# Designing a minibinder against a peptidoglycan binding-like domain-containing protein from Hyphomicrobiaceae

Target sequence: MPCRPGSGPVEVCDGPPIRSNLRRGDNNDQVKTLQCTLKTYYGADLEVDGDFGRGTQAAVRAFQKKNGLSADGVVGNKTLEALL

Starting binder: HVSKKEIRKALKDVSSDISKSRGRRIFKKAVRIAKEKGSIQKGANFLLFSLSQNARFSLARAMRLLRRIRREAAKSPEIAEIVFENFEKVINQ

Here is the predicted structure of the unmutated complex.
Amino acid sequence: MPCRPGSGPVEVCDGPPIRSNLRRGDNNDQVKTLQCTLKTYYGADLEVDGDFGRGTQAAVRAFQKKNGLSADGVVGNKTLEALL
Amino acid sequence: HVSKKEIRKALKDVSSDISKSRGRRIFKKAVRIAKEKGSIQKGANFLLFSLSQNARFSLARAMRLLRRIRREAAKSPEIAEIVFENFEKVINQ
């Protein structure tokens, strides 16, 4: 039976390590890493498209709130540490 | 398919870049995710992904093997269990 996990939904996150702050307006592969992390492990309803838009910002704020962080929608060191 | 020996080596190699306390926090989160999602495979996937994100310096070969293990653990509860068991040993040494 052929393997299907890499061809379907984002069950296995791939992407570069997140090394910089990520925020609304960013469009890059680190945003894909973030989106996949939120979707796969924290249940966010997101497209993994690398575009830090309104949906991604809302998901980050929700995660921050749940984890007792400042809900500013910016993925800095504290948010990243809580995520990973 | 990855062998148990390859899994242990990859975990040991990547874990040497991470403090024991950081490793224990990653393990704890991975266990929580496995329980919340009802999936040891998803927990192991998080564990291996988090290691790759937290490692500061690791050889490209070790990172490639870790990615392969992650993909296989996503498909196999057996491999996922091996990952958890061996990582627990690594962080408790």
């Amino acid at each position: 039976m052929p393997c299907r996990p890499g061809s379907g939904p984002v069950e296995v996150c791939d992407g570069p390590p997140i090394r910089s702050n990520l925020r609304r307006g960013d469009n890059n592969d680190q945003v894909k890493t973030l989106q996949c992390t939120l979707k796969t492990y924290y249940g966010a309803d997101l497209e993994v498209d690398g575009d830090f838009g309104r949906g991604t910002q809302a998901a980050v704020r929700a995660f921050q709130k749940k984890n007792g962080l400042s809900a500013d929608g910016v993925v800095g060191n504290k948010t990243l540490e809580a995520l990973l | 398919h990855v062998s148990k020996k390859e899994i242990r080596k990859a975990l040991k190699d990547v874990s040497s870049d991470i403090s024991k306390s950081r490793g224990r926090r990653i393990f704890k989160k991975a266990v929580r995710i496995a329980k919340e999602k009802g999936s040891i495979q998803k927990g192991a996937n998080f564990l291996l992904f988090s290691l790759s994100q937290n490692a500061r310096f690791s050889l490209a070969r070790a990172m490639r093997l870790l990615r392969r293990i992650r993909r296989e653990a996503a498909k196999s509860p057996e491999i996922a269990e091996i990952v958890f068991e061996n990582f627990e040993k690594v962080i408790n040494q």

All structures and outcomes here are computed predictions, and none is a measurement of binding.

## Candidate 1

Q: What does the binder mutation K37I do?

A: It comes out ahead of the starting design in the prediction and becomes the current lead. K37, in helix 2, only grazes target T40 and Y41, whereas isoleucine packs against Y41. A nonpolar side chain probably suits that aromatic ring better.

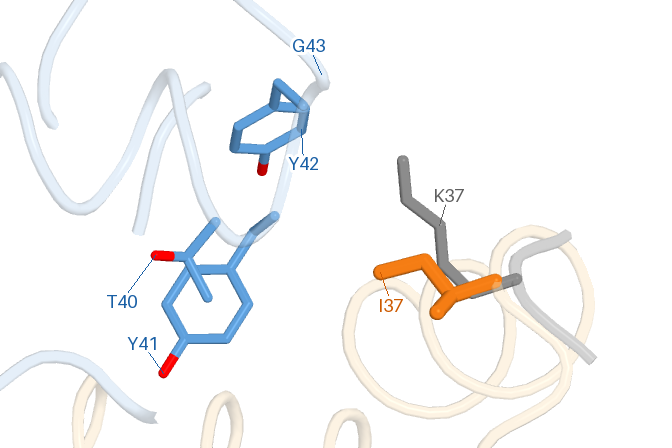
K37I near target T40 and Y41, with the old side chain gray, the new one orange and target residues blue. Only one of the repeated predictions is pictured each time, with dashes for its possible hydrogen bonds; the discussion ignores those that don't recur across predictions.

## Candidate 2

Q: How does K29E compare with the current lead?

A: It is expected to be a much weaker binder. K29, in helix 2, donates hydrogen bonds to the backbone of target E81 and A82. Glutamate cannot do this and may be repelled by E81. It merely brushes target Y42, and the binder shifts position.

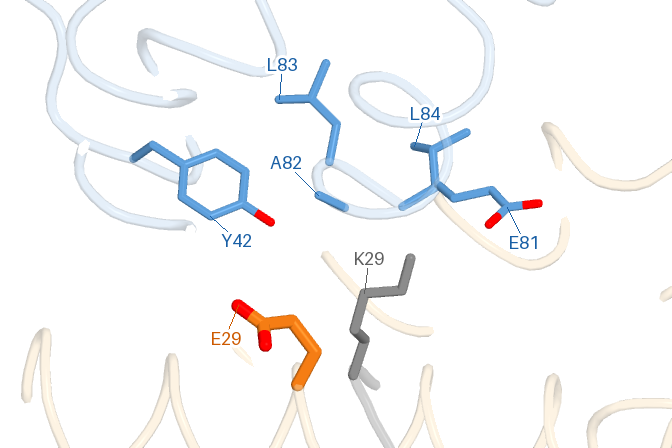
K29E near target Y42, E81 and A82.

## Candidate 3

Q: What happens with I26M + F49Y?

A: The pair ranks lower. Binder position 26, in helix 2, hardly reaches target L84 with either side chain. F49, in helix 3, packs against target C13, D14, T33, Y41 and L84. Tyrosine adds packing and a hydrogen bond with T37 but leaves D14 and T33. This candidate alone cannot separate the two mutations.

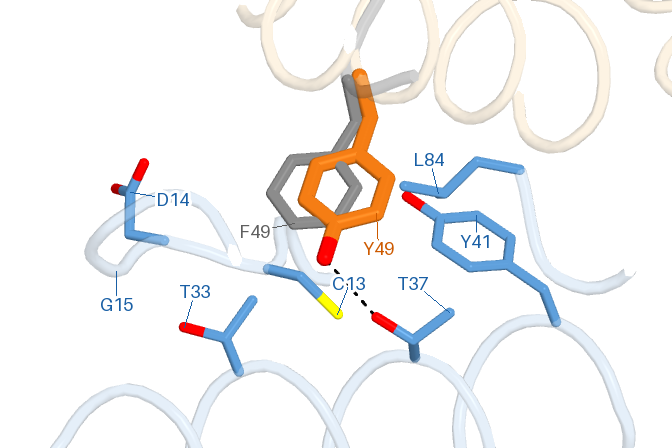
F49Y among target C13, T33, T37, Y41 and L84.

## Candidate 4

Q: And F49P?

A: It is predicted to be strongly deleterious, and no reliable bound arrangement emerges. Proline removes a ring that spans the target surface from C13 to L84, and it probably distorts helix 3 as well.

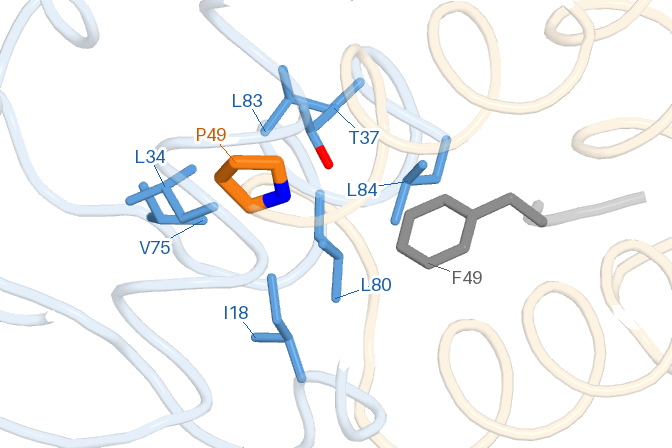
F49P laid onto the earlier design's pose, near target I18, T37 and L84.

## Candidate 5

Q: How does K29F fare?

A: It falls far behind in the prediction, with no dependable placement on the target. Like glutamate, phenylalanine cannot donate hydrogen bonds to the backbone of target E81 and A82, which suggests that lysine's amino group matters here.

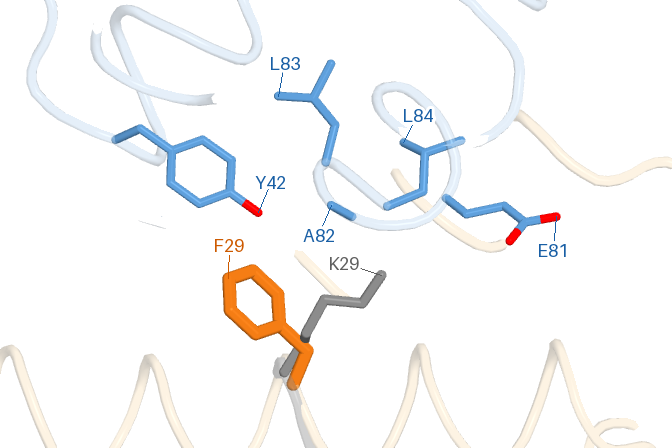
K29F near target E81, A82 and L84.

## Candidate 6

Q: What does F49Y do alone?

A: It is predicted to destabilize the complex, even without I26M. Tyrosine again hydrogen-bonds to target T37 and loses D14, while binder I37 comes off target Y41 and binder F46 off target L83. Accommodating the hydroxyl seems to disturb the surrounding packing.

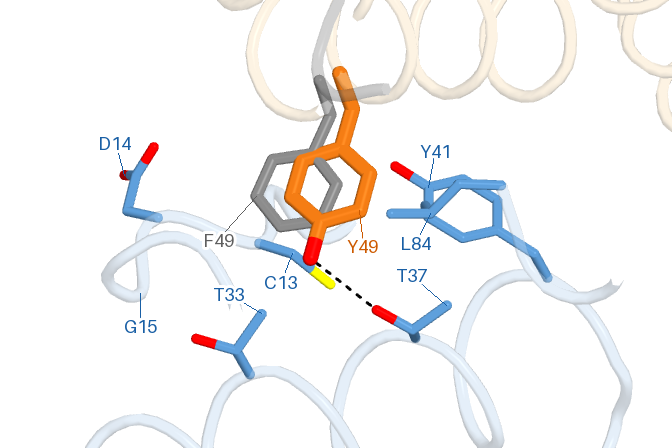
F49Y beside target D14, T37 and Y41.

## Candidate 7

Q: What is the effect of I33W?

A: It ranks much lower. Both side chains pack on target Y41 from helix 2. With tryptophan, new contacts appear elsewhere, but binder I37 loses Y41, F46 loses target L83, and Q53 loses its hydrogen bond to the target G15 backbone. The bulky ring may force the binder to resettle.

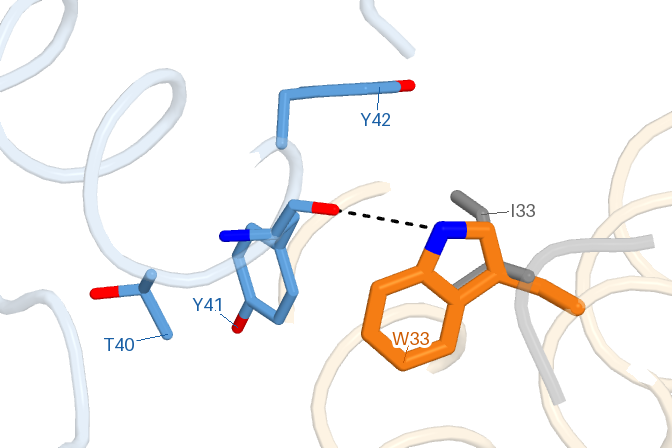
I33W near target T40, Y41 and Y42.

## Candidate 8

Q: What follows from I37F + R56K?

A: This candidate is expected to be a stronger binder and becomes the current lead. F37 packs on target Y41, as isoleucine does, while loop position 56 has no lasting target contact either way. Binder K42 gains a hydrogen bond to the target T40 backbone, and binder K29 and N45 gain packing on target L84 and V10, respectively. Contact between aromatic rings is a plausible cause, but neither mutation is tested alone.

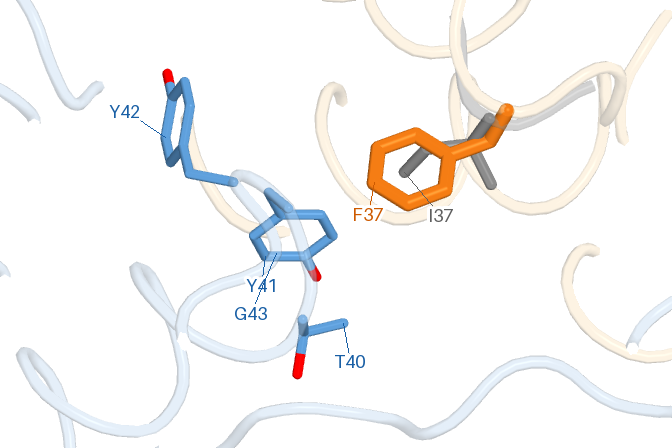
I37F beside target T40, Y41 and Y42.

## Candidate 9

Q: How does F46N + A74L perform?

A: It is predicted to destabilize the complex greatly. F46, in helix 3, packs on target Y41 and L84, but the smaller, polar asparagine keeps only Y41. In helix 4, binder position 74 moves from target V10 to V12. Lost hydrophobic coverage at 46 is a likely cost, though the effects are not separated.

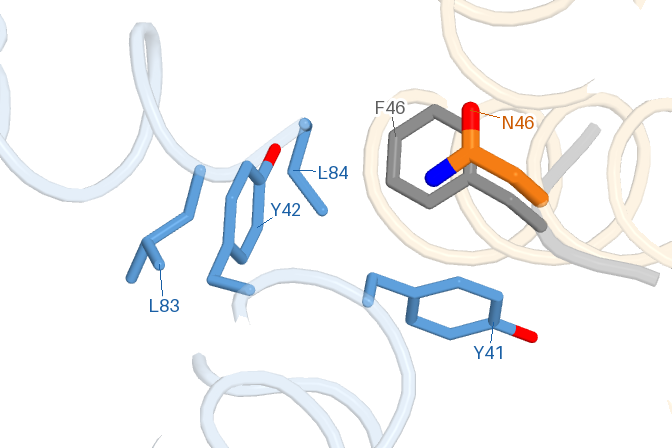
F46N near target Y41, L83 and L84.

## Candidate 10

Q: Where does I33Y + R70L rank?

A: It ranks far lower. Binder I33 only skims target Y41 and Y42 in the current lead; tyrosine packs on both and hydrogen-bonds to Y42. R70, in helix 4, makes a salt bridge with target D14 and a hydrogen bond to the C13 backbone, while leucine only rests against D14. Binder K29 and K42 also lose their hydrogen bonds to target E81 and T40. Either mutation could be responsible.

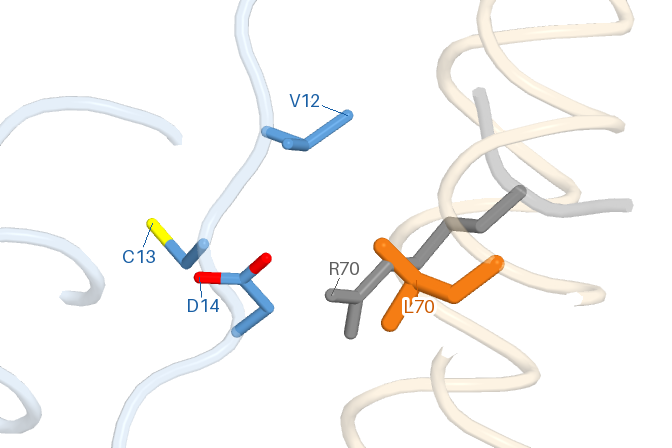
R70L near target V12, C13 and D14.

## Candidate 11

Q: What about K29Y + Q53R?

A: The pair is predicted to be highly deleterious and yields no trustworthy model of the complex. It removes the lysine that bonds to the backbone of target E81 and A82. It also replaces Q53 in helix 3, which packs on target P17 and L84 and hydrogen-bonds to the I18 backbone. Earlier results make position 29 suspect, leaving arginine's share unknown.

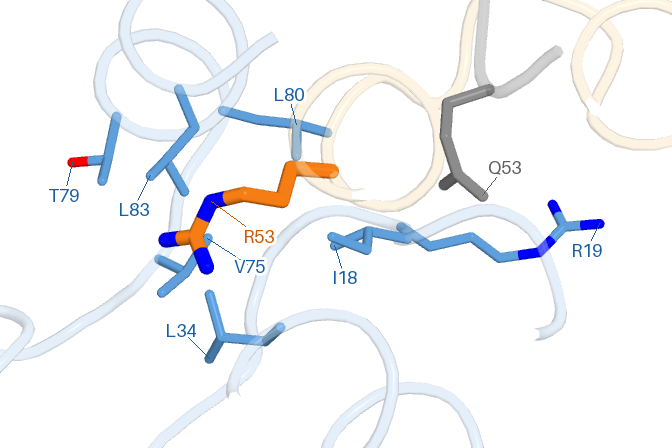
Q53R laid onto the earlier design's pose, near target I18 and R19.

## Candidate 12

Q: What does F37Y + S50N do?

A: It comes out far behind in the prediction. Binder Y37 keeps packing on target Y41 and adds hydrogen bonds to the backbone of Y41 and G43. In helix 3, N50 touches target L84 but lacks serine's hydrogen bond to its backbone. The salt bridge from binder R22 to target E81 also disappears. These losses may outweigh the gains, though neither mutation is isolated.

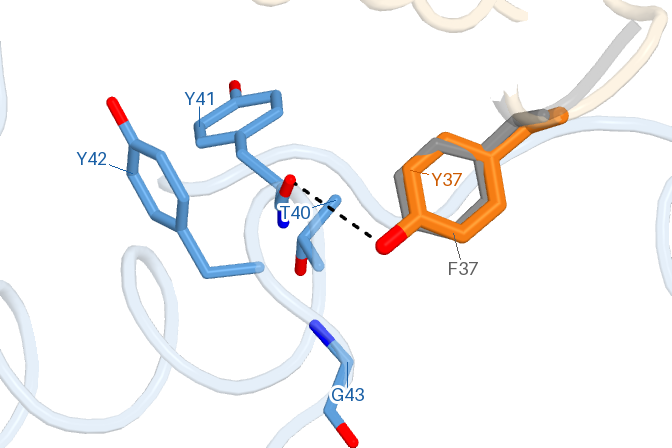
F37Y near target Y41 and G43.

## Candidate 13

Q: How does S50T compare?

A: It is expected to be a weaker binder. Threonine keeps a hydroxyl yet, like asparagine, trades the hydrogen bond to target L84 for packing. Binder K29 and F46 lose their packing on L84, and R22 exchanges its salt bridge with target E81 for hydrogen bonds to the target backbone. The site may be too tight for anything larger than serine.

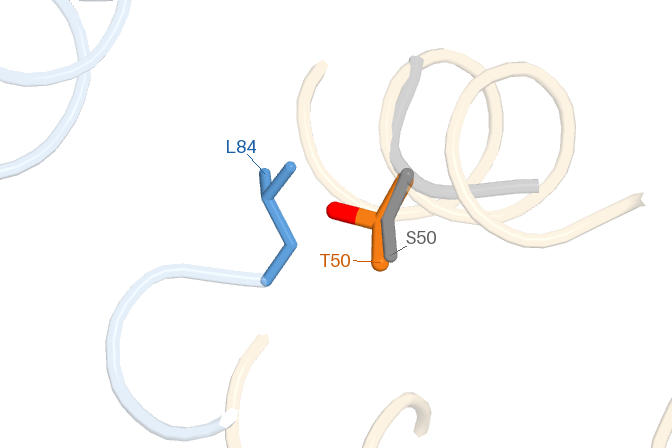
S50T beside target L84.

## Candidate 14

Q: What is the outcome of Q41A?

A: It is predicted to be neutral, and the current lead stays. Binder position 41, in helix 3, scarcely reaches target V10 as either glutamine or alanine, so shortening it probably sacrifices little.

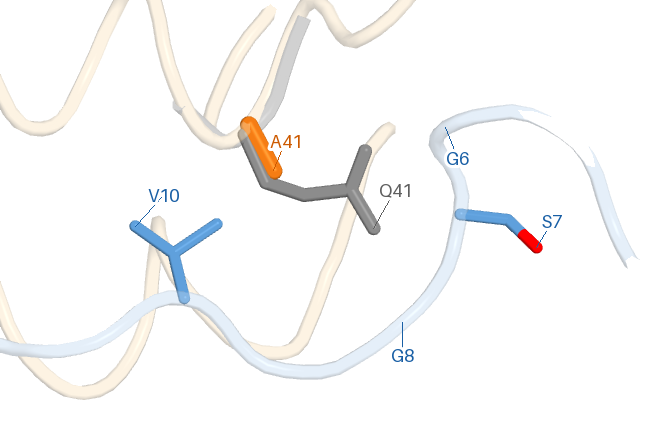
Q41A near target G8 and V10.

## Candidate 15

Q: How does I33Y + S39H fare?

A: It ranks much lower. Binder Y33 again packs on target Y41 and Y42 and hydrogen-bonds to Y42. In the loop, H39 packs on target V10, which serine only grazes. As in candidate 10, binder K29 and K42 lose their hydrogen bonds to target E81 and T40. Together with I33W, this suggests that large rings at 33 displace useful contacts, although I33Y is never tested alone.

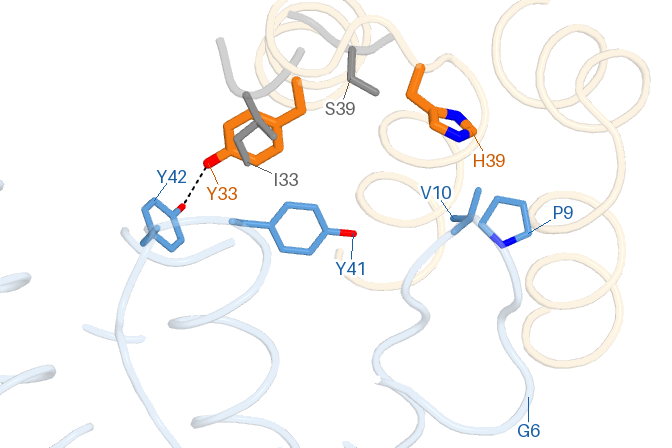
S39H + I33Y near target V10, Y41 and Y42.

## Candidate 16

Q: What does A74Y do?

A: It comes out about level in the prediction and is not kept. Alanine packs on target V10; tyrosine covers V10, E11 and V12 and hydrogen-bonds to the V10 backbone. Meanwhile, binder N45 shifts its packing from target V10 and Y41 to V12, so gains and losses may cancel.

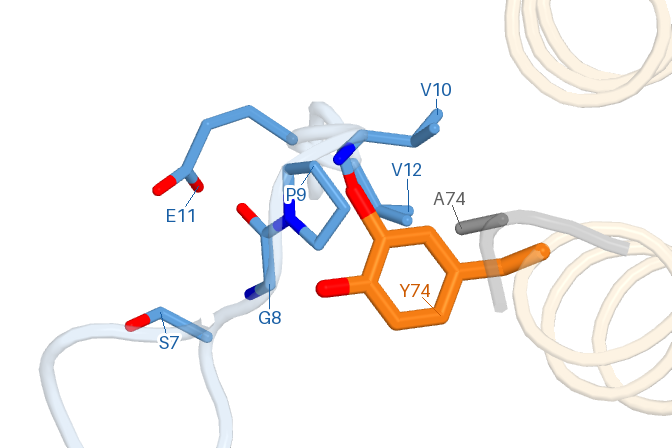
A74Y along target V10, E11 and V12.

## Candidate 17

Q: And A74K?

A: It is predicted to be beneficial and becomes the current lead. Lysine packs on target V10 and V12. Binder Q41 gains contact with V10 and F49 with target D14, while N45 leaves target V10 and Y41 for V12. Tyrosine also reaches both valines, so that packing alone cannot explain the gain. Lysine's flexibility or charge may suit this acidic loop, though no salt bridge appears.

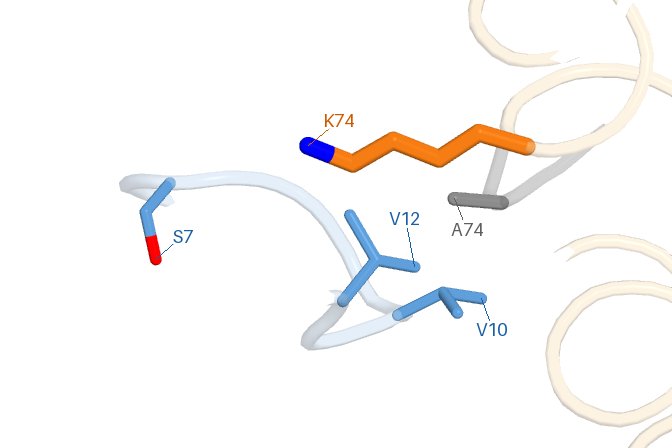
A74K near target V10 and V12.

## Candidate 18

Q: What happens with F57K?

A: It is expected to be a far weaker binder and is not kept. Neither side chain at this loop position makes lasting contact with the target. Binder Q41, F49 and S50 lose packing on target V10, D14 and L84, respectively. Direct contacts do not explain the result; F57 may support the binder's own fold.

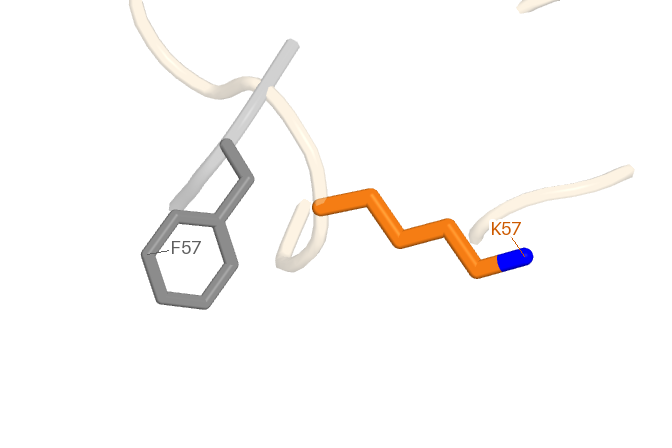
F57K, with no target residue close enough to be drawn.

## What the predictions favor

Candidate 17 is the best design overall. It carries K37F, R56K and A74K relative to the start and ranks far higher, with a confidently predicted interface.

Final binder: HVSKKEIRKALKDVSSDISKSRGRRIFKKAVRIAKEFGSIQKGANFLLFSLSQNAKFSLARAMRLLRRIRREAKKSPEIAEIVFENFEKVINQ

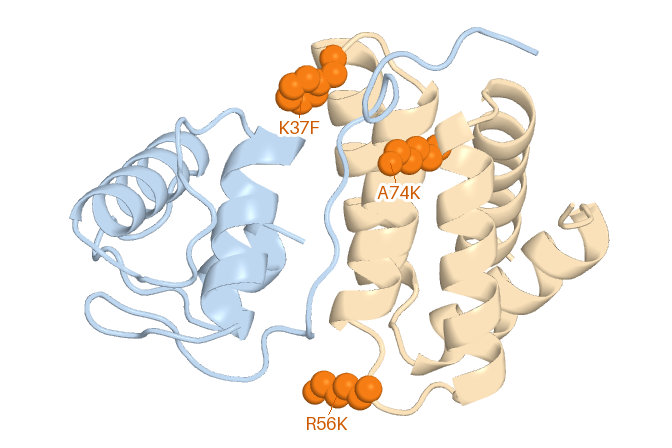
The final complex, with the target pale blue, the binder pale orange and side chains that differ from the start as orange spheres.

The predictions favor nonpolar packing around target Y41 and L84. Binder F46 and F49 touch both, while I33 and a hydrophobic residue at 37, phenylalanine in the best design, flank Y41.

Around this core, they favor hydrogen-bond donors facing the target backbone: binder K29 at E81, a small S50 at L84, and Q53 along G15 to I18. Binder R22 and R70 pair with target E81 and D14, although the individual worth of R22, Q53 and R70 is untested. Lysine at binder position 74 is preferred beside target V10 and V12, while binder position 41 tolerates alanine.

The predictions argue against acidic or aromatic residues at 29, large rings at 33, tyrosine or proline at 49, larger side chains at 50, lysine at 57 and, less certainly, a small polar residue at 46. Added contacts tend not to improve the prediction when they displace existing ones.